# Designing a minibinder against a bacterial PLAT domain

A tryptophan in a surface loop marks this site on a PLAT domain-containing protein from Actinomycetota. Around it lie a second tryptophan and a phenylalanine, both on strands, and loops carrying several acidic residues and an arginine. The binder is a helical protein of 92 residues. All structures and outcomes here are computed, and none has been confirmed by experiment.

Target sequence: MPEYRIQVVTGKVESAGTDANVYLTIYGSAGSSEEIHLESGGDDFERASVSNFVHTLRDLGDLRKVRIRHDNTGGWPGWFLERIVIRNEDSDQEWSFPCSLWLSTDEHDEQIDRILDLA

Starting binder: SKNMSDEEIEAFVKRSADEVVRMAKNGASSEEMRAYARKVVAEGNEEAQDLVAKRAFEISEKETDPAVKKRLKKYVKIQGTEVVEAEKAAAQ

Predicted starting complex, target first:
Amino acid sequence: MPEYRIQVVTGKVESAGTDANVYLTIYGSAGSSEEIHLESGGDDFERASVSNFVHTLRDLGDLRKVRIRHDNTGGWPGWFLERIVIRNEDSDQEWSFPCSLWLSTDEHDEQIDRILDLA
Amino acid sequence: SKNMSDEEIEAFVKRSADEVVRMAKNGASSEEMRAYARKVVAEGNEEAQDLVAKRAFEISEKETDPAVKKRLKKYVKIQGTEVVEAEKAAAQ
Repeated sequence: MPEYRIQVVTGKVESAGTDANVYLTIYGSAGSSEEIHLESGGDDFERASVSNFVHTLRDLGDLRKVRIRHDNTGGWPGWFLERIVIRNEDSDQEWSFPCSLWLSTDEHDEQIDRILDLA
Repeated sequence: SKNMSDEEIEAFVKRSADEVVRMAKNGASSEEMRAYARKVVAEGNEEAQDLVAKRAFEISEKETDPAVKKRLKKYVKIQGTEVVEAEKAAAQ
């Protein structure tokens, strides 16, 4: 079962970070992951940061899209997500899922649950 | 980007943040706040833009009227969107 490195790039605009819980689902040619609670035990999703997570999953094949969401909790739940980058550490394949949008109930399309397509 | 002296930046930030506060207190719509954010992005350099948003956020943290506080936080998000949209347009 491969290790996937998940890099979540939070934007640099003012107050881009989130206090909310963040969840990811990965869709590949060979299947989908369960929903993953992205948690490292540290300060994740800070303004202008890259948050790194490692998960051992079944081989999902060629990645096609991801679902990224948060639960709108905490003192500042809104989040400006630049992109998600996923690497299969066994195969050295890497996929990028651009976003460059707020995940917030009060900006743009007011979505806190997004499908991100492959770059 | 625009060349602005430290004095010009401070004057711009004070003037802009005061207008953002006025809009928030007067119940400005998202559309009105976005129009103003576009003006801030067009007229301020990168540092000035960042400081306007930072000052608006800091004021929102101290604001006691929940409706005003919510509109100030909304402005910060709106300006963030417009900063990124302007950067994308410049990169094309």

Each step makes one or two mutations in the parent, meaning the best design so far, and compares the variant with it. Mutations are always in the binder.

## Step 1: K74→R

Q: Binder K74, on helix 4, only grazes target D106. Is the K74→R variant predicted to bind worse than the parent?

A: Yes, it is worse, and the parent stays. The variant finds no reliable docking position. Arginine keeps the positive charge, and so light a contact does little to explain the loss.

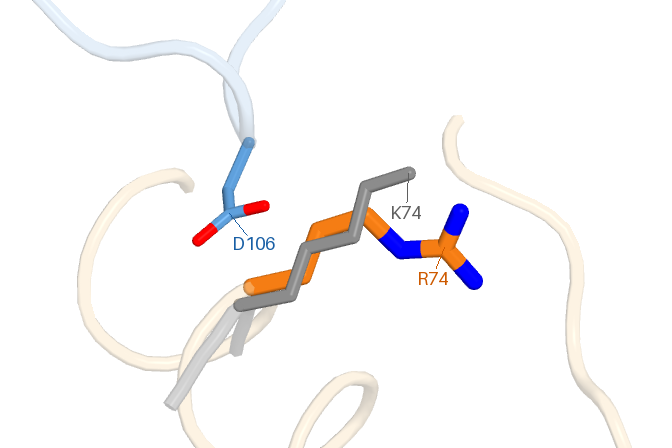
K74→R near target D106, with the old side chain in gray, the new one in orange and target residues in blue. These views use one predicted model apiece and draw its polar contacts as dashes; a bond that most other predictions lack is treated as absent in the text.

## Step 2: F57→Y

Q: Binder F57, on helix 3, rests against target S15 and W76. Would dropping F57→Y mean missing a better binder?

A: No, predicted binding declines sharply, so it is dropped. The complex no longer takes a dependable shape. Tyrosine adds only a hydroxyl, which suggests little room at the tip of the ring.

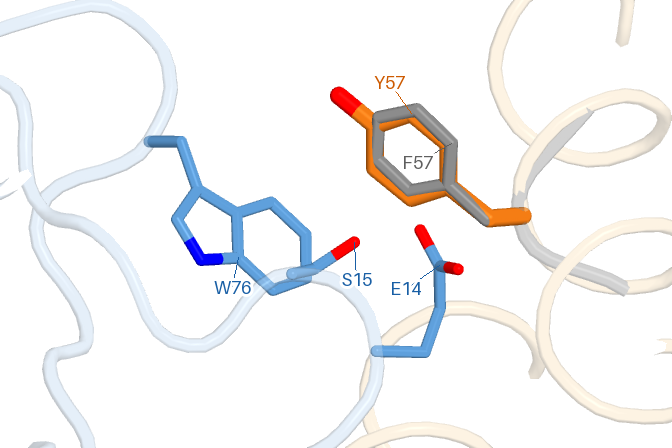
F57→Y, laid onto the parent's pose, with target E14, S15 and W76.

## Step 3: K77→M

Q: Binder K77, on helix 4, lies against target W76, W102, S104, D106 and E107, with a backbone hydrogen bond to W102 and a salt bridge to D106. Would K77→M be preferred over the parent?

A: Yes, it is predicted to bind better and becomes the parent. M77 gives up the salt bridge but keeps the backbone bond and the packing on target W76, W102, S104 and E107. A long, uncharged chain probably suits the tryptophans, and it avoids the cost of partly burying a charge.

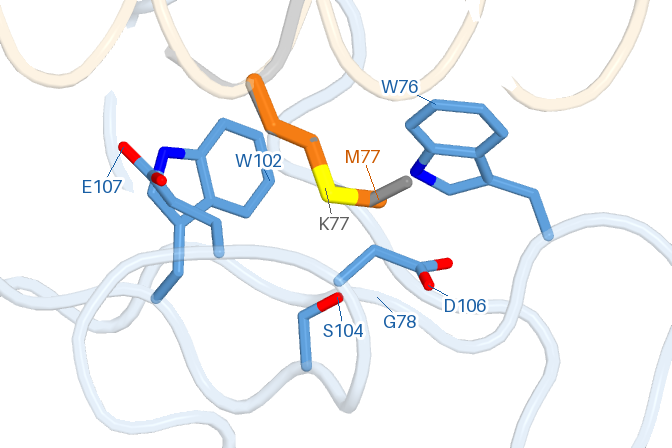
K77→M among target W76, W102, S104, D106 and E107.

## Step 4: V76→Y and V84→D

Q: On helix 4, binder V76 touches target E14 and binder V84 touches target F80. Is the variant with V76→Y and V84→D expected to bind worse?

A: Yes, far worse, with no credible placement, and the parent stays. Tyrosine may crowd the target loop, and aspartate is a poor partner for a phenylalanine ring. Either could be responsible.

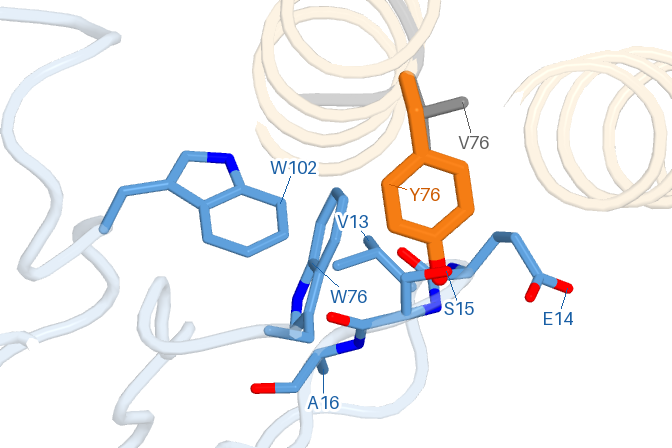
V76→Y, laid onto the parent's pose, with target V13, E14, S15, W76 and W102.

## Step 5: D50→P and V84→G

Q: Binder D50, on helix 3, forms a salt bridge with target R47 but sits near the like charge of target E14. Binder V84 contacts target F80. Would discarding D50→P with V84→G cost us a better binder?

A: No, predicted binding falls steeply, so the pair is discarded. No clear binding mode emerges. Proline and glycine both tend to destabilize helices, and each removes a contacting side chain, so the blame cannot be divided.

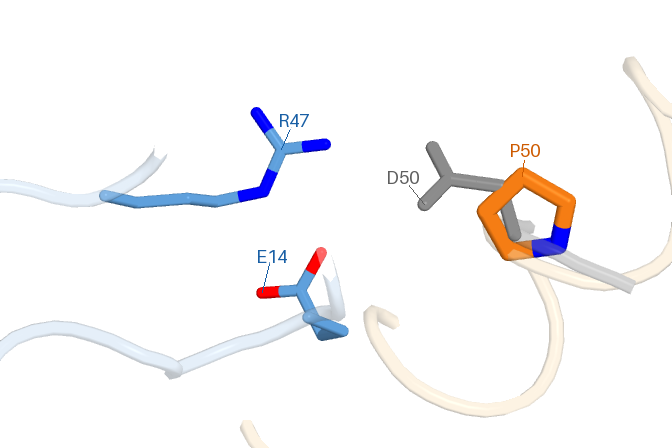
D50→P beside target E14 and R47.

## Step 6: K54→R and T81→K

Q: Binder K54, on helix 3, leans on target E14. Binder T81, on helix 4, hydrogen-bonds to target W102 and E107. Would K54→R with T81→K be preferred for engaging the target?

A: No, the parent is predicted to bind far better and stays. The variant's placement is uncertain. A long lysine may not fit where threonine makes short hydrogen bonds, though the arginine could also contribute.

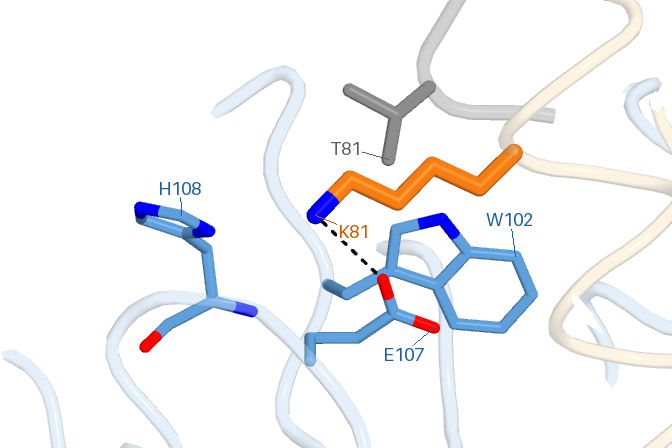
T81→K with target W102, E107 and H108.

## Step 7: D50→Y

Q: Binder D50 sits between an attractive target R47 and a repulsive target E14. Is D50→Y predicted to bind worse than the parent?

A: Yes, it is worse, and D50 stays. Y50 packs against both target residues and hydrogen-bonds to E14. The repulsion is gone, but so is the salt bridge, and neutral contacts apparently do not make up for it.

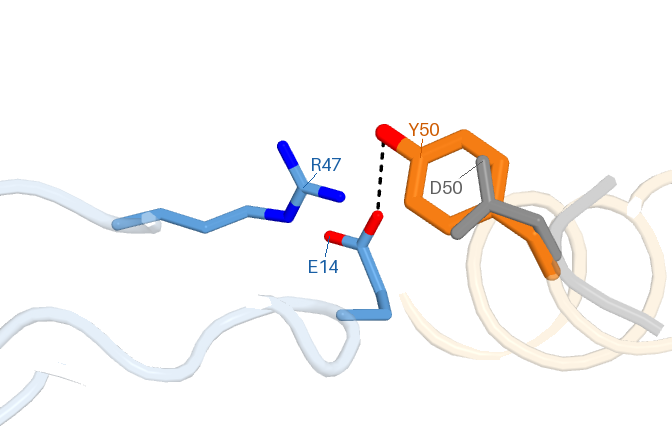
D50→Y with target E14 and R47.

## Step 8: R34→Y

Q: Binder R34 reaches from helix 2 to form a salt bridge with target E107. Would setting R34→Y aside mean missing a better binder?

A: No, predicted binding declines, so it is set aside. Y34 still hydrogen-bonds to target E107, but a neutral hydroxyl probably holds a carboxylate less well than arginine does.

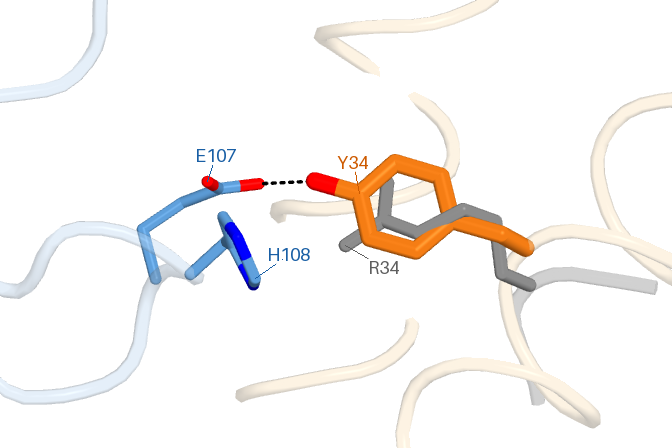
R34→Y near target E107 and H108.

## Step 9: V84→M

Q: Binder V84 makes a hydrophobic contact with target F80. Would V84→M be preferred over the parent?

A: No, the prediction favors the parent, which stays. M84 touches target V13 as well as F80, but binder V76 loses its contact with target E14. The longer side chain may nudge helix 4 out of position.

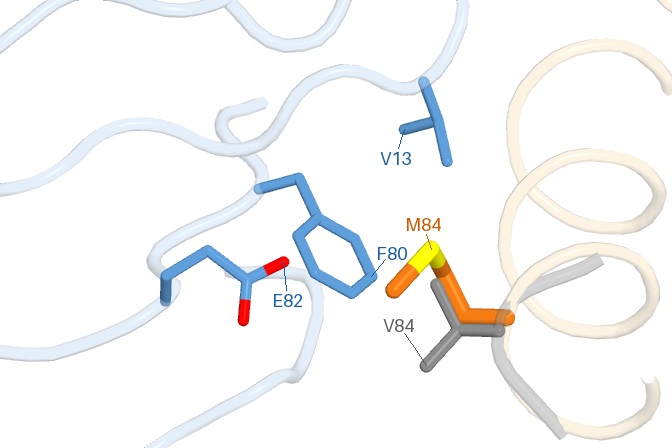
V84→M with target V13, F80 and E82.

## Step 10: A53→E and K70→R

Q: Binder A53, on helix 3, sits against target E14. Binder K70, on helix 4, forms a salt bridge with target D106. Is A53→E with K70→R expected to bind worse?

A: Yes, much worse, with no settled pose, and the parent stays. Placing a larger, negative side chain against target E14 is the likelier problem, but neither mutation is tested alone.

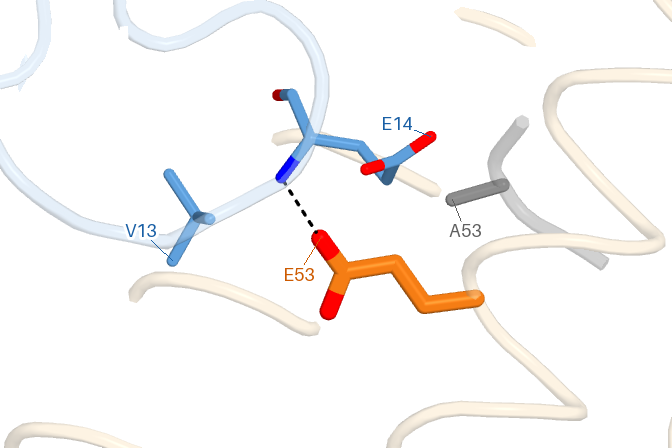
A53→E next to target V13 and E14.

## Step 11: R34→Q

Q: Binder R34 pairs its charge with target E107. Would leaving out R34→Q mean passing over a better binder?

A: No, computed binding weakens, so it is left out. The shorter, neutral Q34 makes no lasting target contact, and binder T81 loses its hydrogen bond to target E107. Binder K88 gains one to target S100, apparently too little to compensate. The arginine may help hold E107 in place for T81.

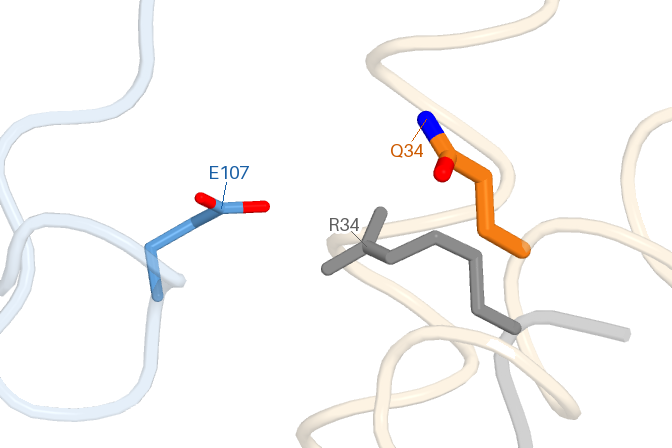
R34→Q with target E107.

## Step 12: F57→M

Q: The ring of binder F57 contacts target S15 and W76. Would F57→M be preferred for engaging the target?

A: Yes, it is predicted to bind better and becomes the parent. M57 keeps only the contact with target W76, so the contacts alone do not explain the gain. A slimmer, flexible side chain may settle more easily against the tryptophan.

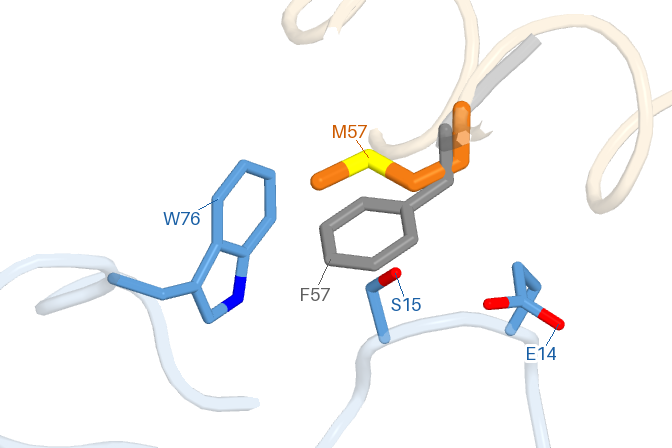
F57→M with target E14, S15 and W76.

## Step 13: D50→Y and E87→D

Q: Binder D50 still pairs with target R47 close to target E14, while binder E87, on helix 4, has no consistent target contact. Is D50→Y with E87→D predicted to bind worse?

A: Yes, far worse, and the parent stays. Y50 again packs on target E14 and R47 and hydrogen-bonds to E14, while D87 makes no regular contact. The drop exceeds that of step 7. Aspartate's lower helix propensity could matter, but the parent has also changed.

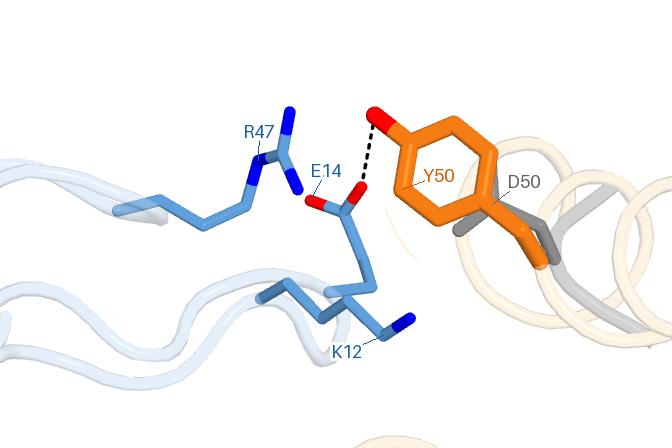
D50→Y with target K12, E14 and R47.

## Step 14: M57→G and M77→K

Q: Binder M57 touches target W76. Binder M77 touches target W76, W102, D106 and E107 and makes the backbone bond to W102. Would dropping M57→G with M77→K lose a better binder?

A: No, predicted binding drops heavily, and both methionines stay. The variant has no trustworthy pose. Lysine at 77 undoes the gain of step 3, and glycine leaves no side chain at 57 to meet target W76, so both probably contribute.

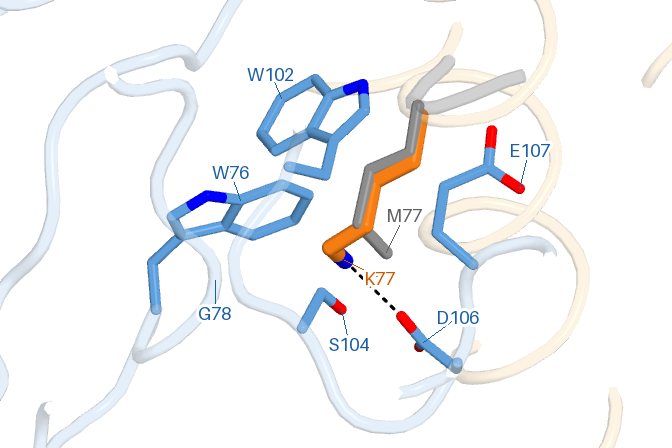
M77→K among target W76, W102, S104, D106 and E107.

## Step 15: R34→Y

Q: Binder R34 keeps its salt bridge to target E107 in the parent that now carries M57. Would R34→Y be preferred here?

A: No, the parent is predicted to bind better and stays. As in step 8, Y34 offers target E107 only a hydrogen bond. Together with step 11, this points to a need for positive charge.

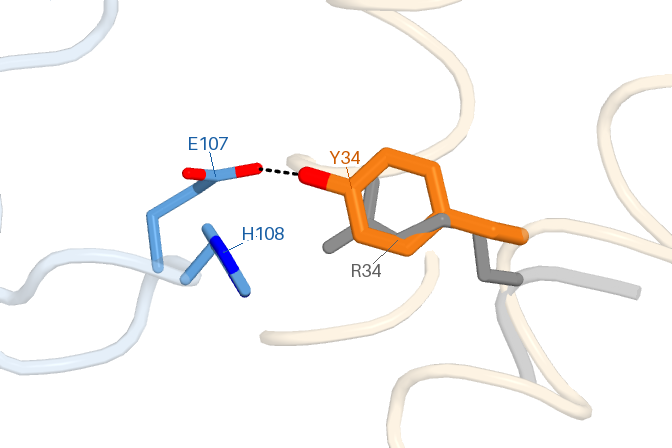
R34→Y beside target E107 and H108.

## Step 16: M77→N

Q: Binder M77 spans target W76, W102, D106 and E107, with its backbone bond to W102. Is M77→N expected to bind worse than the parent?

A: Yes, far worse, and M77 stays. No convincing complex forms. Asparagine is short and polar, so it probably cannot cover the tryptophans as methionine and the hydrocarbon stem of lysine do.

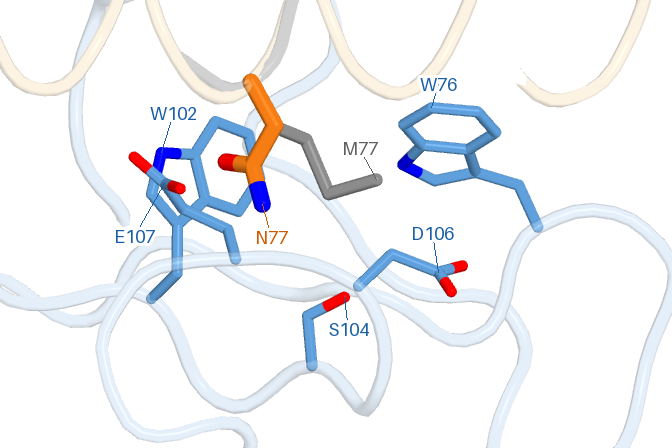
M77→N, laid onto the parent's pose, with target W76, W102, S104, D106 and E107.

## Step 17: D50→R and M57→H

Q: On helix 3, binder D50 attracts target R47 and repels target E14, while binder M57 rests on target W76. Would dropping D50→R with M57→H mean missing a better binder?

A: Yes, the pair is predicted to bind better and becomes the parent. R50 packs on target E14 and forms a salt bridge with it, though it now lies near the like charge of target R47. H57 touches target W76 and S15 and hydrogen-bonds to S15. Binder V76 shifts from target E14 to target W76, and binder M77 loses contact with target D106.

Both new side chains grip the loop carrying target E14 and S15, which may explain the gain, but neither can be credited alone.

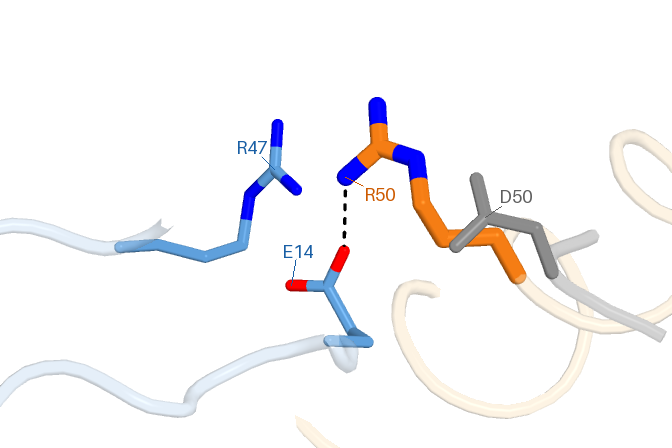
D50→R with target E14 and R47.

## Step 18: A24→V and R50→D

Q: Binder A24, on helix 1, has no persistent target contact, and binder R50 pairs with target E14. Would A24→V with R50→D be preferred over the parent?

A: No, the parent is predicted to bind far better and stays. V24 makes no stable target contact either. D50 regains the salt bridge to target R47 along with the repulsion from target E14, and binder K74 loses touch with target D106. This suggests that pairing with E14 is worth more, although valine could also disturb the binder's fold.

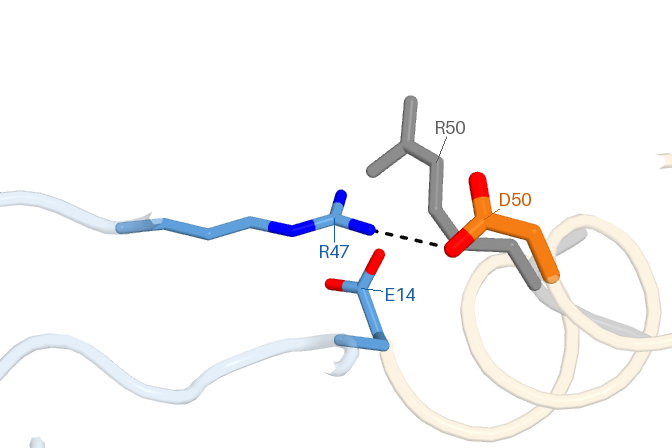
R50→D with target E14 and R47.

## What this target wants

The best design comes from step 17 and carries D50→R, F57→H and K77→M. It is predicted to bind far better than the starting design, with a well-defined modelled interface.

Final binder: SKNMSDEEIEAFVKRSADEVVRMAKNGASSEEMRAYARKVVAEGNEEAQRLVAKRAHEISEKETDPAVKKRLKKYVMIQGTEVVEAEKAAAQ

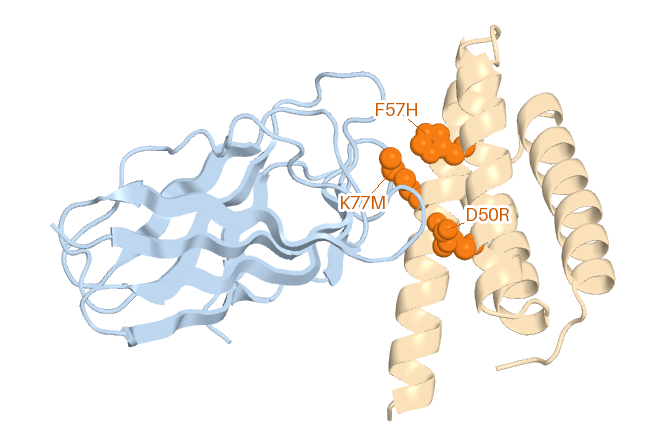
The final complex, with the target in pale blue, the binder in pale orange and the side chains that differ from the start as orange spheres.

The predictions favor a long, uncharged side chain at binder position 77, where methionine covers target W76 and W102. Lysine does less well, and asparagine far less. Position 57 meets target W76 too. There methionine improves on phenylalanine, and histidine, in the design with R50, adds a hydrogen bond to target S15. Tyrosine is strongly disfavored.

Around this core, the predictions favor positive charges facing the target's acidic residues: binder R34 for E107, R50 for E14 and K70 for D106. Neutral replacements at 34 fare worse, as does tyrosine at 50. The evidence for R50 and K70 comes only from paired mutations. Even a swap that keeps the charge can hurt, as K74→R shows.

Compact binder side chains complete the modelled interface: A53 against target E14, T81 bonding to target W102 and E107, and V76, V83 and V84 against target W76, V13 and F80 respectively. Methionine at 84 is disfavored. Variants that add bulk or charge at 53, 76 or 81, or put glycine or proline into the contacting helices, all fare much worse in prediction, though each carries a second mutation.